# Mutating a minibinder against a CsoR family regulator

The target is a CsoR family transcriptional regulator from Atopobiaceae.

Target sequence: MDEKDACPHCGALKHTPRAPELKRDVTRRINRAIGQLNGIRAMVEEDRYCGEVLTQLAAVESAVKAISREVMRDHLETCVVERIQAGDTEVTDEVMDLFRKFM

Starting binder: MSRVEEVFERLLHRVLRFIRELRRGGRPKLSEILQEAIMLLLKVLAVLIRSYPIEEEDRRRLARLLREAEDEFEEAARQ

Predicted structure:
Amino acid sequence: MDEKDACPHCGALKHTPRAPELKRDVTRRINRAIGQLNGIRAMVEEDRYCGEVLTQLAAVESAVKAISREVMRDHLETCVVERIQAGDTEVTDEVMDLFRKFM
Amino acid sequence: MSRVEEVFERLLHRVLRFIRELRRGGRPKLSEILQEAIMLLLKVLAVLIRSYPIEEEDRRRLARLLREAEDEFEEAARQ
Repeated sequence: MDEKDACPHCGALKHTPRAPELKRDVTRRINRAIGQLNGIRAMVEEDRYCGEVLTQLAAVESAVKAISREVMRDHLETCVVERIQAGDTEVTDEVMDLFRKFM
Repeated sequence: MSRVEEVFERLLHRVLRFIRELRRGGRPKLSEILQEAIMLLLKVLAVLIRSYPIEEEDRRRLARLLREAEDEFEEAARQ
């Protein structure tokens, strides 16, 4: 059942469909960022103008931050919610460890 | 209190302490990702506290903790 794409808003209650969709979306964004970085590396190797290189680096940084926010949002809205509802007190330490990683 | 209520309370206390320590430690800026993570967690907790069957006295206590955490977060985000 859940192998056939379910309602996008049901991710917290339908883990399997959400994990494949998240994986595909995140992977696609990562692949795009890799392509951008490859282009930037070529620009550096060609001694392109530094302002141009910095502009492209800023774009990649923004793209990577967007990926991080998507992964973090999914984790909080699905896995953390489930563990809270199950009374799993260990999720508390996991959440605080996550916060420390993004300080 | 139930196991779930224990998680609510523990998490709220840890988040509140975390935010207070950040403000006291002289780190006025939160990263954008951290701000979003804290905001999302507080929103999730607000929904769960409202929807989970909790005795009114306990619900009122948890709601107060949530408000304290929200206030501290707003101050930390404002720098």

Every structure and outcome here is computed; none comes from a binding experiment.

## Helix 1 and the start of helix 2

Trial 1. Binder R3 hydrogen-bonds to the backbone of target G87, and binder L34 lies against target F99, F102 and M103. Would R3Q+L34I disrupt predicted binding?

Result: Yes, severely, by prediction. No reliable pose emerges, and either mutation could be responsible. The starting binder remains the working design, on which each trial builds.

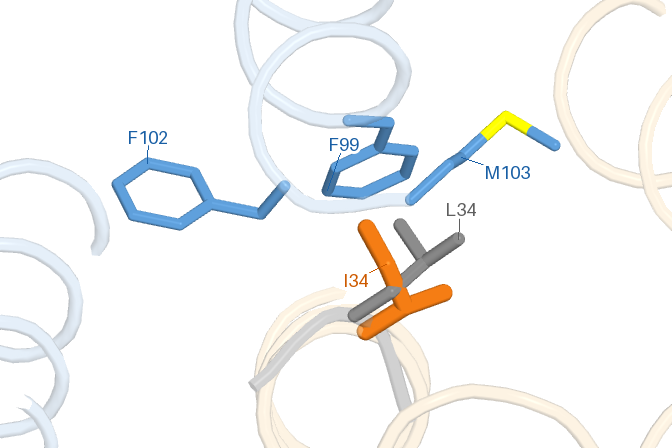
L34I beside target F99, F102 and M103, with the old side chain gray, the new one orange and target residues blue. Dashes in these pictures mark polar contacts in a single prediction; the text follows the consensus of the predictions, so the two can differ.

Trial 2. R10 touches target T89 and T92, while L41 touches target F99. How would you rate R10G+L41V?

Result: Neutral, most likely, so it is not kept. G10 loses steady contact, while V41 meets target L76 and F99. R10's contacts seem dispensable.

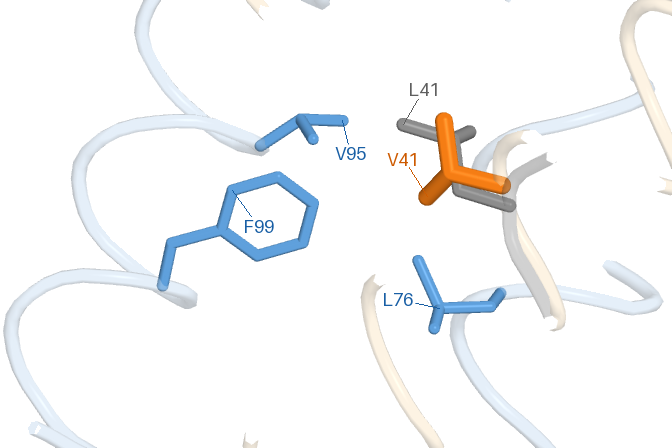
L41V with target L76, V95 and F99.

Trial 3. I33 rests against target F102, beside L34's hydrophobic contacts. Any benefit from I33V+L34D?

Result: None; it is a large predicted liability, with no dependable pose. Burying aspartate's charge among nonpolar side chains is probably costly.

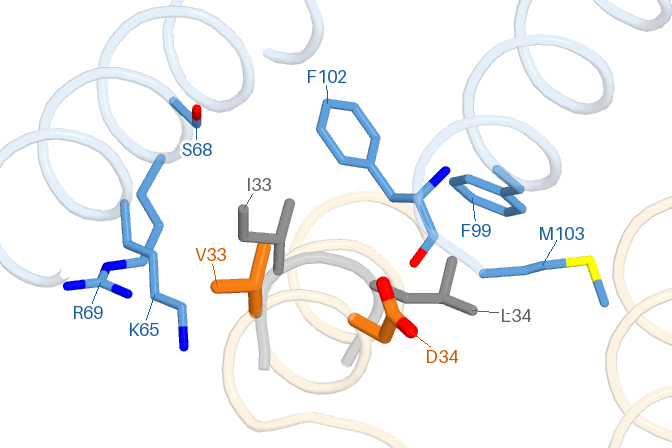
I33V+L34D overlaid on the earlier pose, with target F99, F102 and M103.

Trial 4. Consider V4A+I33V, trimming residues that touch target Q85 and F102, respectively. Does it raise, lower or preserve modeled binding?

Result: It preserves predicted binding and is not kept. Both contacts survive, and V33 also meets target S68 and R69. This tolerance points to L34D as the problem in trial 3.

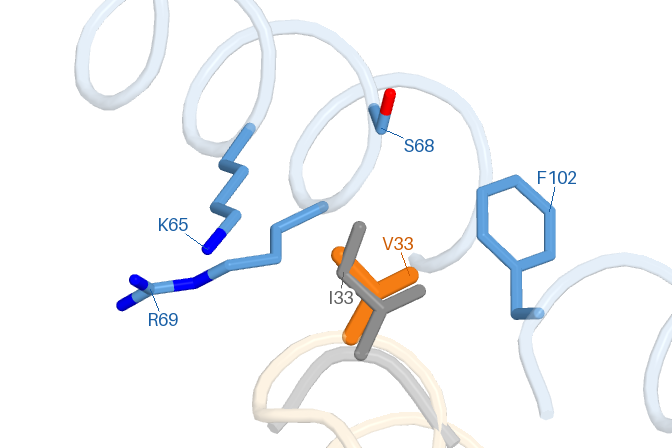
I33V with target K65, S68, R69 and F102.

## Along helix 2 and its neighbors

Trial 5. Loop residue L30 has no steady target contact; L40 touches target R73 and L76. True or false: L30A+L40T is expected to strengthen binding.

Result: True, predicted binding improves, and this becomes the working design. A30 makes no steady contact either. T40 meets target L76 and E77, while binder I33 gains target R69 and binder V44 gains target E77. Small, polar threonine may suit this partly charged surface, though the loop mutation could also contribute.

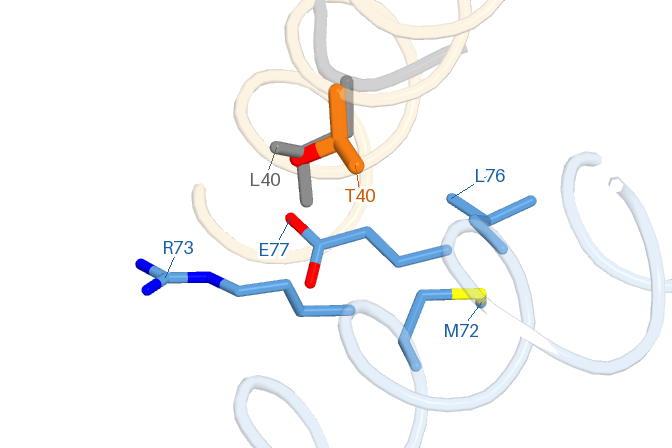
L40T with target M72, R73, L76 and E77.

Trial 6. F18 contacts target M96, F99 and M103, and L41 also touches target F99. Is F18Y+L41Y predicted to bind more weakly or more strongly than the working design?

Result: More weakly, most likely. Y18 loses target M103, Y41 adds target V95, and binder V4 and V7 shed contacts. Extra bulk and hydroxyl groups may fit this nonpolar patch poorly.

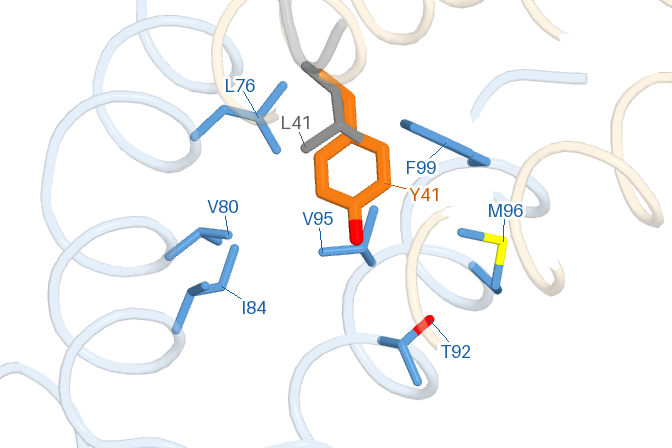
L41Y with surrounding target residues, including L76, V95 and F99.

Trial 7. L34 touches target F99, F102 and M103, and I38 shares target F99. Would L34F+I38V be expected to disrupt binding?

Result: Yes, predicted binding weakens. V38 keeps its contact, but F34 loses target F102. Both remain hydrophobic, so shape probably matters too.

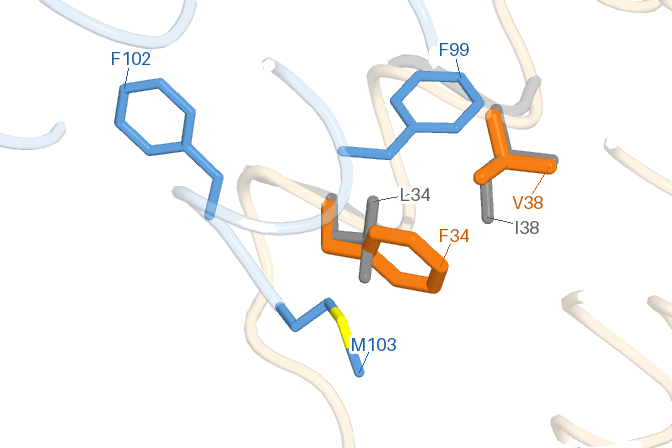
L34F+I38V with target F99, F102 and M103.

Trial 8. V4 touches target Q85, and E36 forms a salt bridge with target R69. How does V4A+E36D rate?

Result: Probably neutral, and it is not adopted. A4 keeps its contact, while the shorter D36 only grazes target R69. That bridge appears to contribute little.

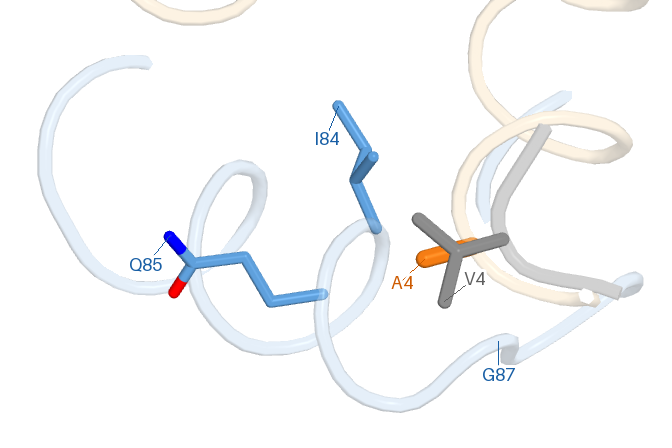
V4A with target I84, Q85 and G87.

Trial 9. R14 forms a salt bridge with target D93 and touches target T92 and M96, though it sits near the like-charged target R100. A37 meets target M72 and F99. Any gain from R14M+A37F?

Result: None; it is a predicted liability. M14 retains only target M96. F37 adds target L76 and L98, but binder I33 and T40 each lose a contact. The missing bridge or crowding by the ring could be responsible.

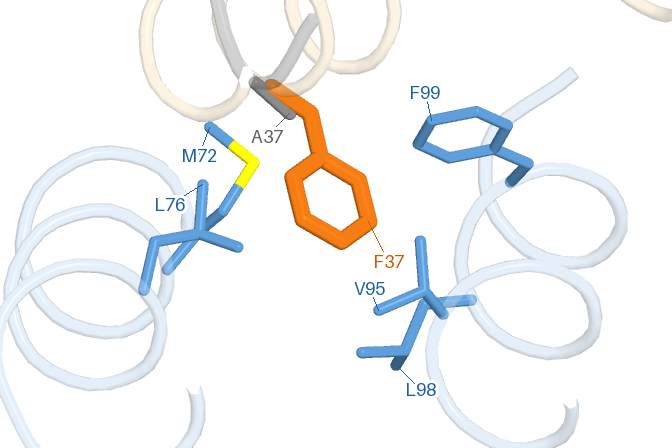
A37F with target M72, L76, V95, L98 and F99.

## Around target I84, Q85 and R69

Trial 10. F8 leans on target I84, while loop residue P28 makes no steady contact. Does F8I+P28E raise, lower or preserve computed binding?

Result: It raises predicted binding and becomes the working design. I8 only brushes target I84, which binder V4 now reaches, and E28 has no steady partner. Binder R14 and L48 each lose a contact. These shifts do not clearly explain the gain.

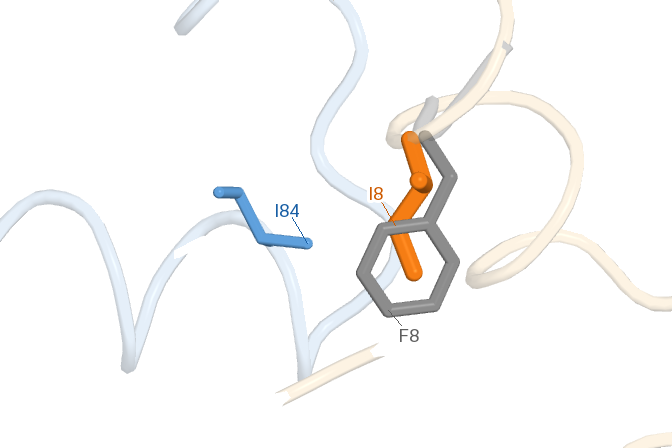
F8I with target I84.

Trial 11. V4 now touches target I84 and Q85, and L34 still meets target F99, F102 and M103. True or false: V4N+L34K strengthens modeled binding.

Result: False; predicted binding is far weaker. N4 hydrogen-bonds to the backbone of target Q85, and K34 to that of target F102. These bonds probably cannot repay the lost hydrophobic packing, especially at position 34.

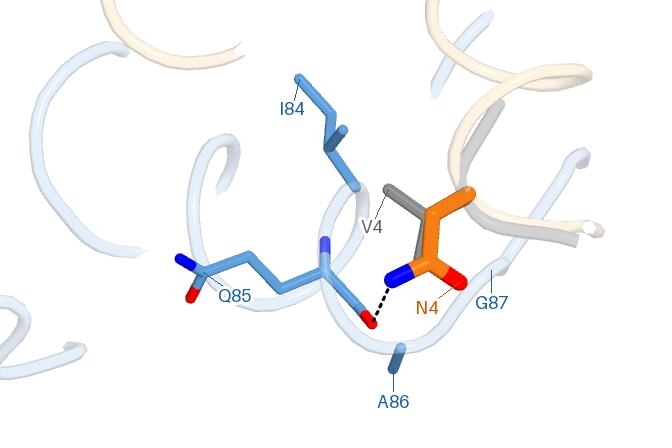
V4N with target I84, Q85, A86 and G87.

Trial 12. E36 pairs with target R69, and loop residue Y52 has no steady contact. Is E36D+Y52E predicted to bind more weakly or more strongly?

Result: Probably neither, and the working design stands. D36 holds the salt bridge this time, and E52 hydrogen-bonds to target Q85. Competition from water may limit the value of such polar contacts.

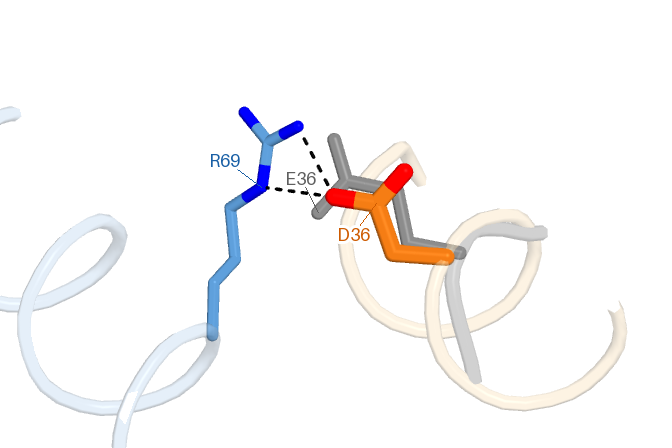
E36D with target R69.

Trial 13. V4 contacts target I84 and Q85, while I33 now touches target K65, R69 and F102. Would V4A+I33V disrupt modeled binding in this setting?

Result: No, predicted binding looks undisturbed, and the pair is again left out. A4 loses target I84, and V33 adds target S68. Both positions seem to tolerate smaller nonpolar residues.

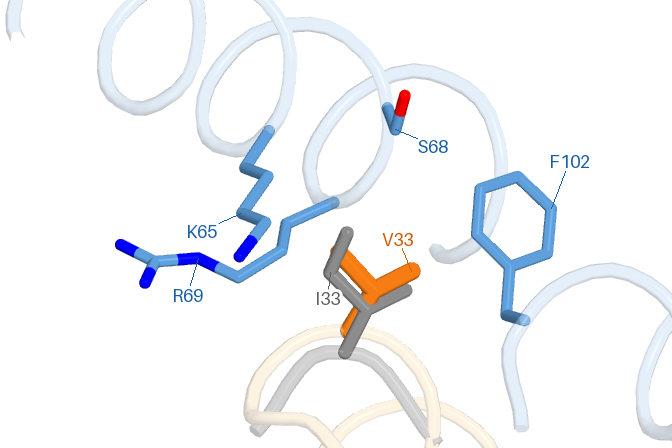
I33V with target K65, S68, R69 and F102.

## Facing the target's C-terminal end

Trial 14. V15 lightly brushes target M96 and F99, and L34 nestles against target F99, F102 and M103. How would you rate V15R+L34S?

Result: Very harmful, most likely, with no credible pose. Serine is probably too small and polar to replace leucine, and R15 may bring charge into the same patch.

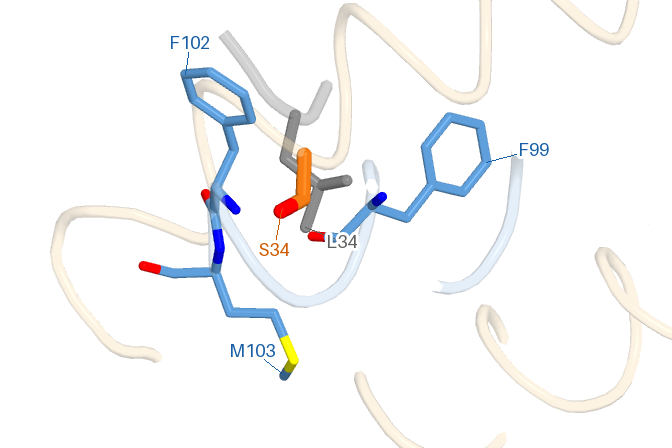
L34S overlaid on the earlier pose, with target F99, F102 and M103.

Trial 15. Loop residue K29 lacks steady contact, and I33 touches target K65, R69 and F102. Any benefit from K29M+I33V?

Result: No predicted benefit or harm, so it is not kept. M29 finds no steady partner, and V33 retains those contacts while adding target S68. Valine again seems an adequate substitute.

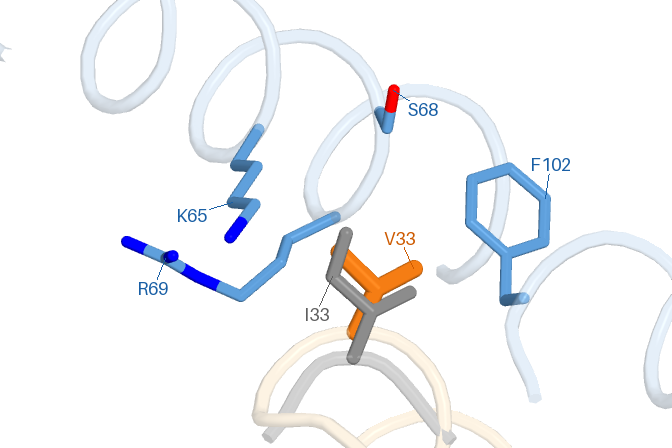
I33V with target K65, S68, R69 and F102.

Trial 16. F18 touches target M96, F99 and M103, and I38 touches target F99. Is F18Y+I38A expected to raise, lower or preserve binding?

Result: It lowers predicted binding sharply. Y18 keeps its contacts this time, but A38 scarcely reaches target F99, and binder L41 loses it. Poorer packing around that ring is a plausible cause, though tyrosine's hydroxyl may share the blame.

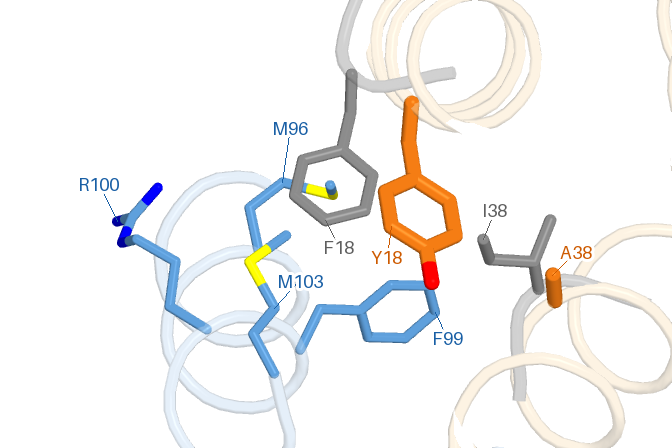
F18Y+I38A with target M96, F99, R100 and M103.

Trial 17. V7 contacts target I84, G87 and T89; R14 bridges to target D93 and touches target M96. True or false: V7M+R14N strengthens computed binding.

Result: False; predicted binding weakens. M7 trades target I84 for D88, and N14 touches target T92 and M96 without a salt bridge. Both R14 replacements lose that bridge and fare worse, suggesting it matters, though neither is tested alone.

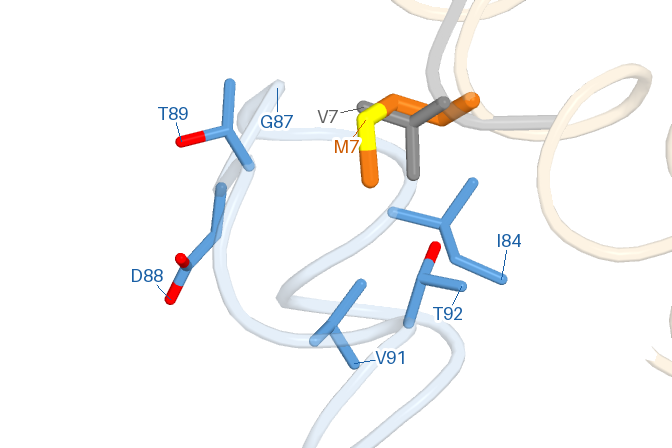
V7M with nearby target residues, including I84, G87, D88 and T89.

## What this target wants from a binder

The best design carries F8I+P28E+L30A+L40T, from trials 5 and 10. It has a confidently modeled interface and is predicted to bind far better than the starting binder.

Final binder: MSRVEEVIERLLHRVLRFIRELRRGGREKASEILQEAIMTLLKVLAVLIRSYPIEEEDRRRLARLLREAEDEFEEAARQ

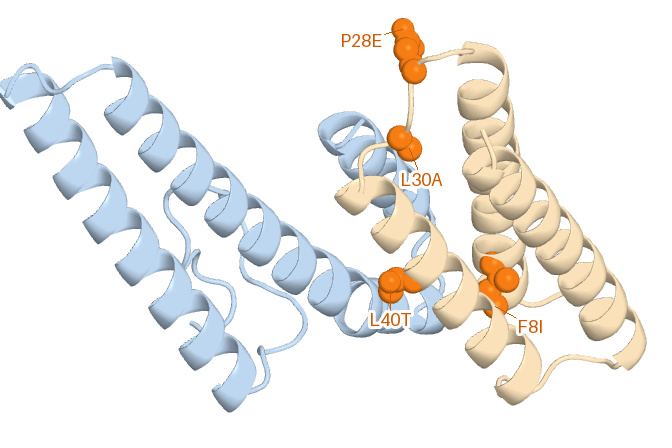
The final complex, with the target pale blue, the binder pale orange and the mutated side chains as orange spheres.

Because mutations come in pairs, preferences at single positions are inferences. The predictions favor a closely fitted hydrophobic group around target F99, made of binder F18, L34, A37, I38 and L41. Leucine at 34, which also reaches target F102 and M103, is the clearest preference: every variant replacing it fares worse, whether the replacement is charged, polar or nonpolar.

Along helix 1, the predictions favor keeping nonpolar V7 and L11 against target I84, and R14 paired with target D93. The best design also retains backbone hydrogen bonds from binder R3 to target G87 and from binder S31 to target F102. Small, polar T40 appears to suit target L76 and E77. There is modeled room for alanine at binder position 4, valine at 33 or 41, and aspartate at 36.

The predictions argue against adding charge or hydroxyl groups to the hydrophobic patch, placing aromatic rings at 34, 37 or 41, and shrinking I38. Extra contacts alone do not promise stronger predicted binding.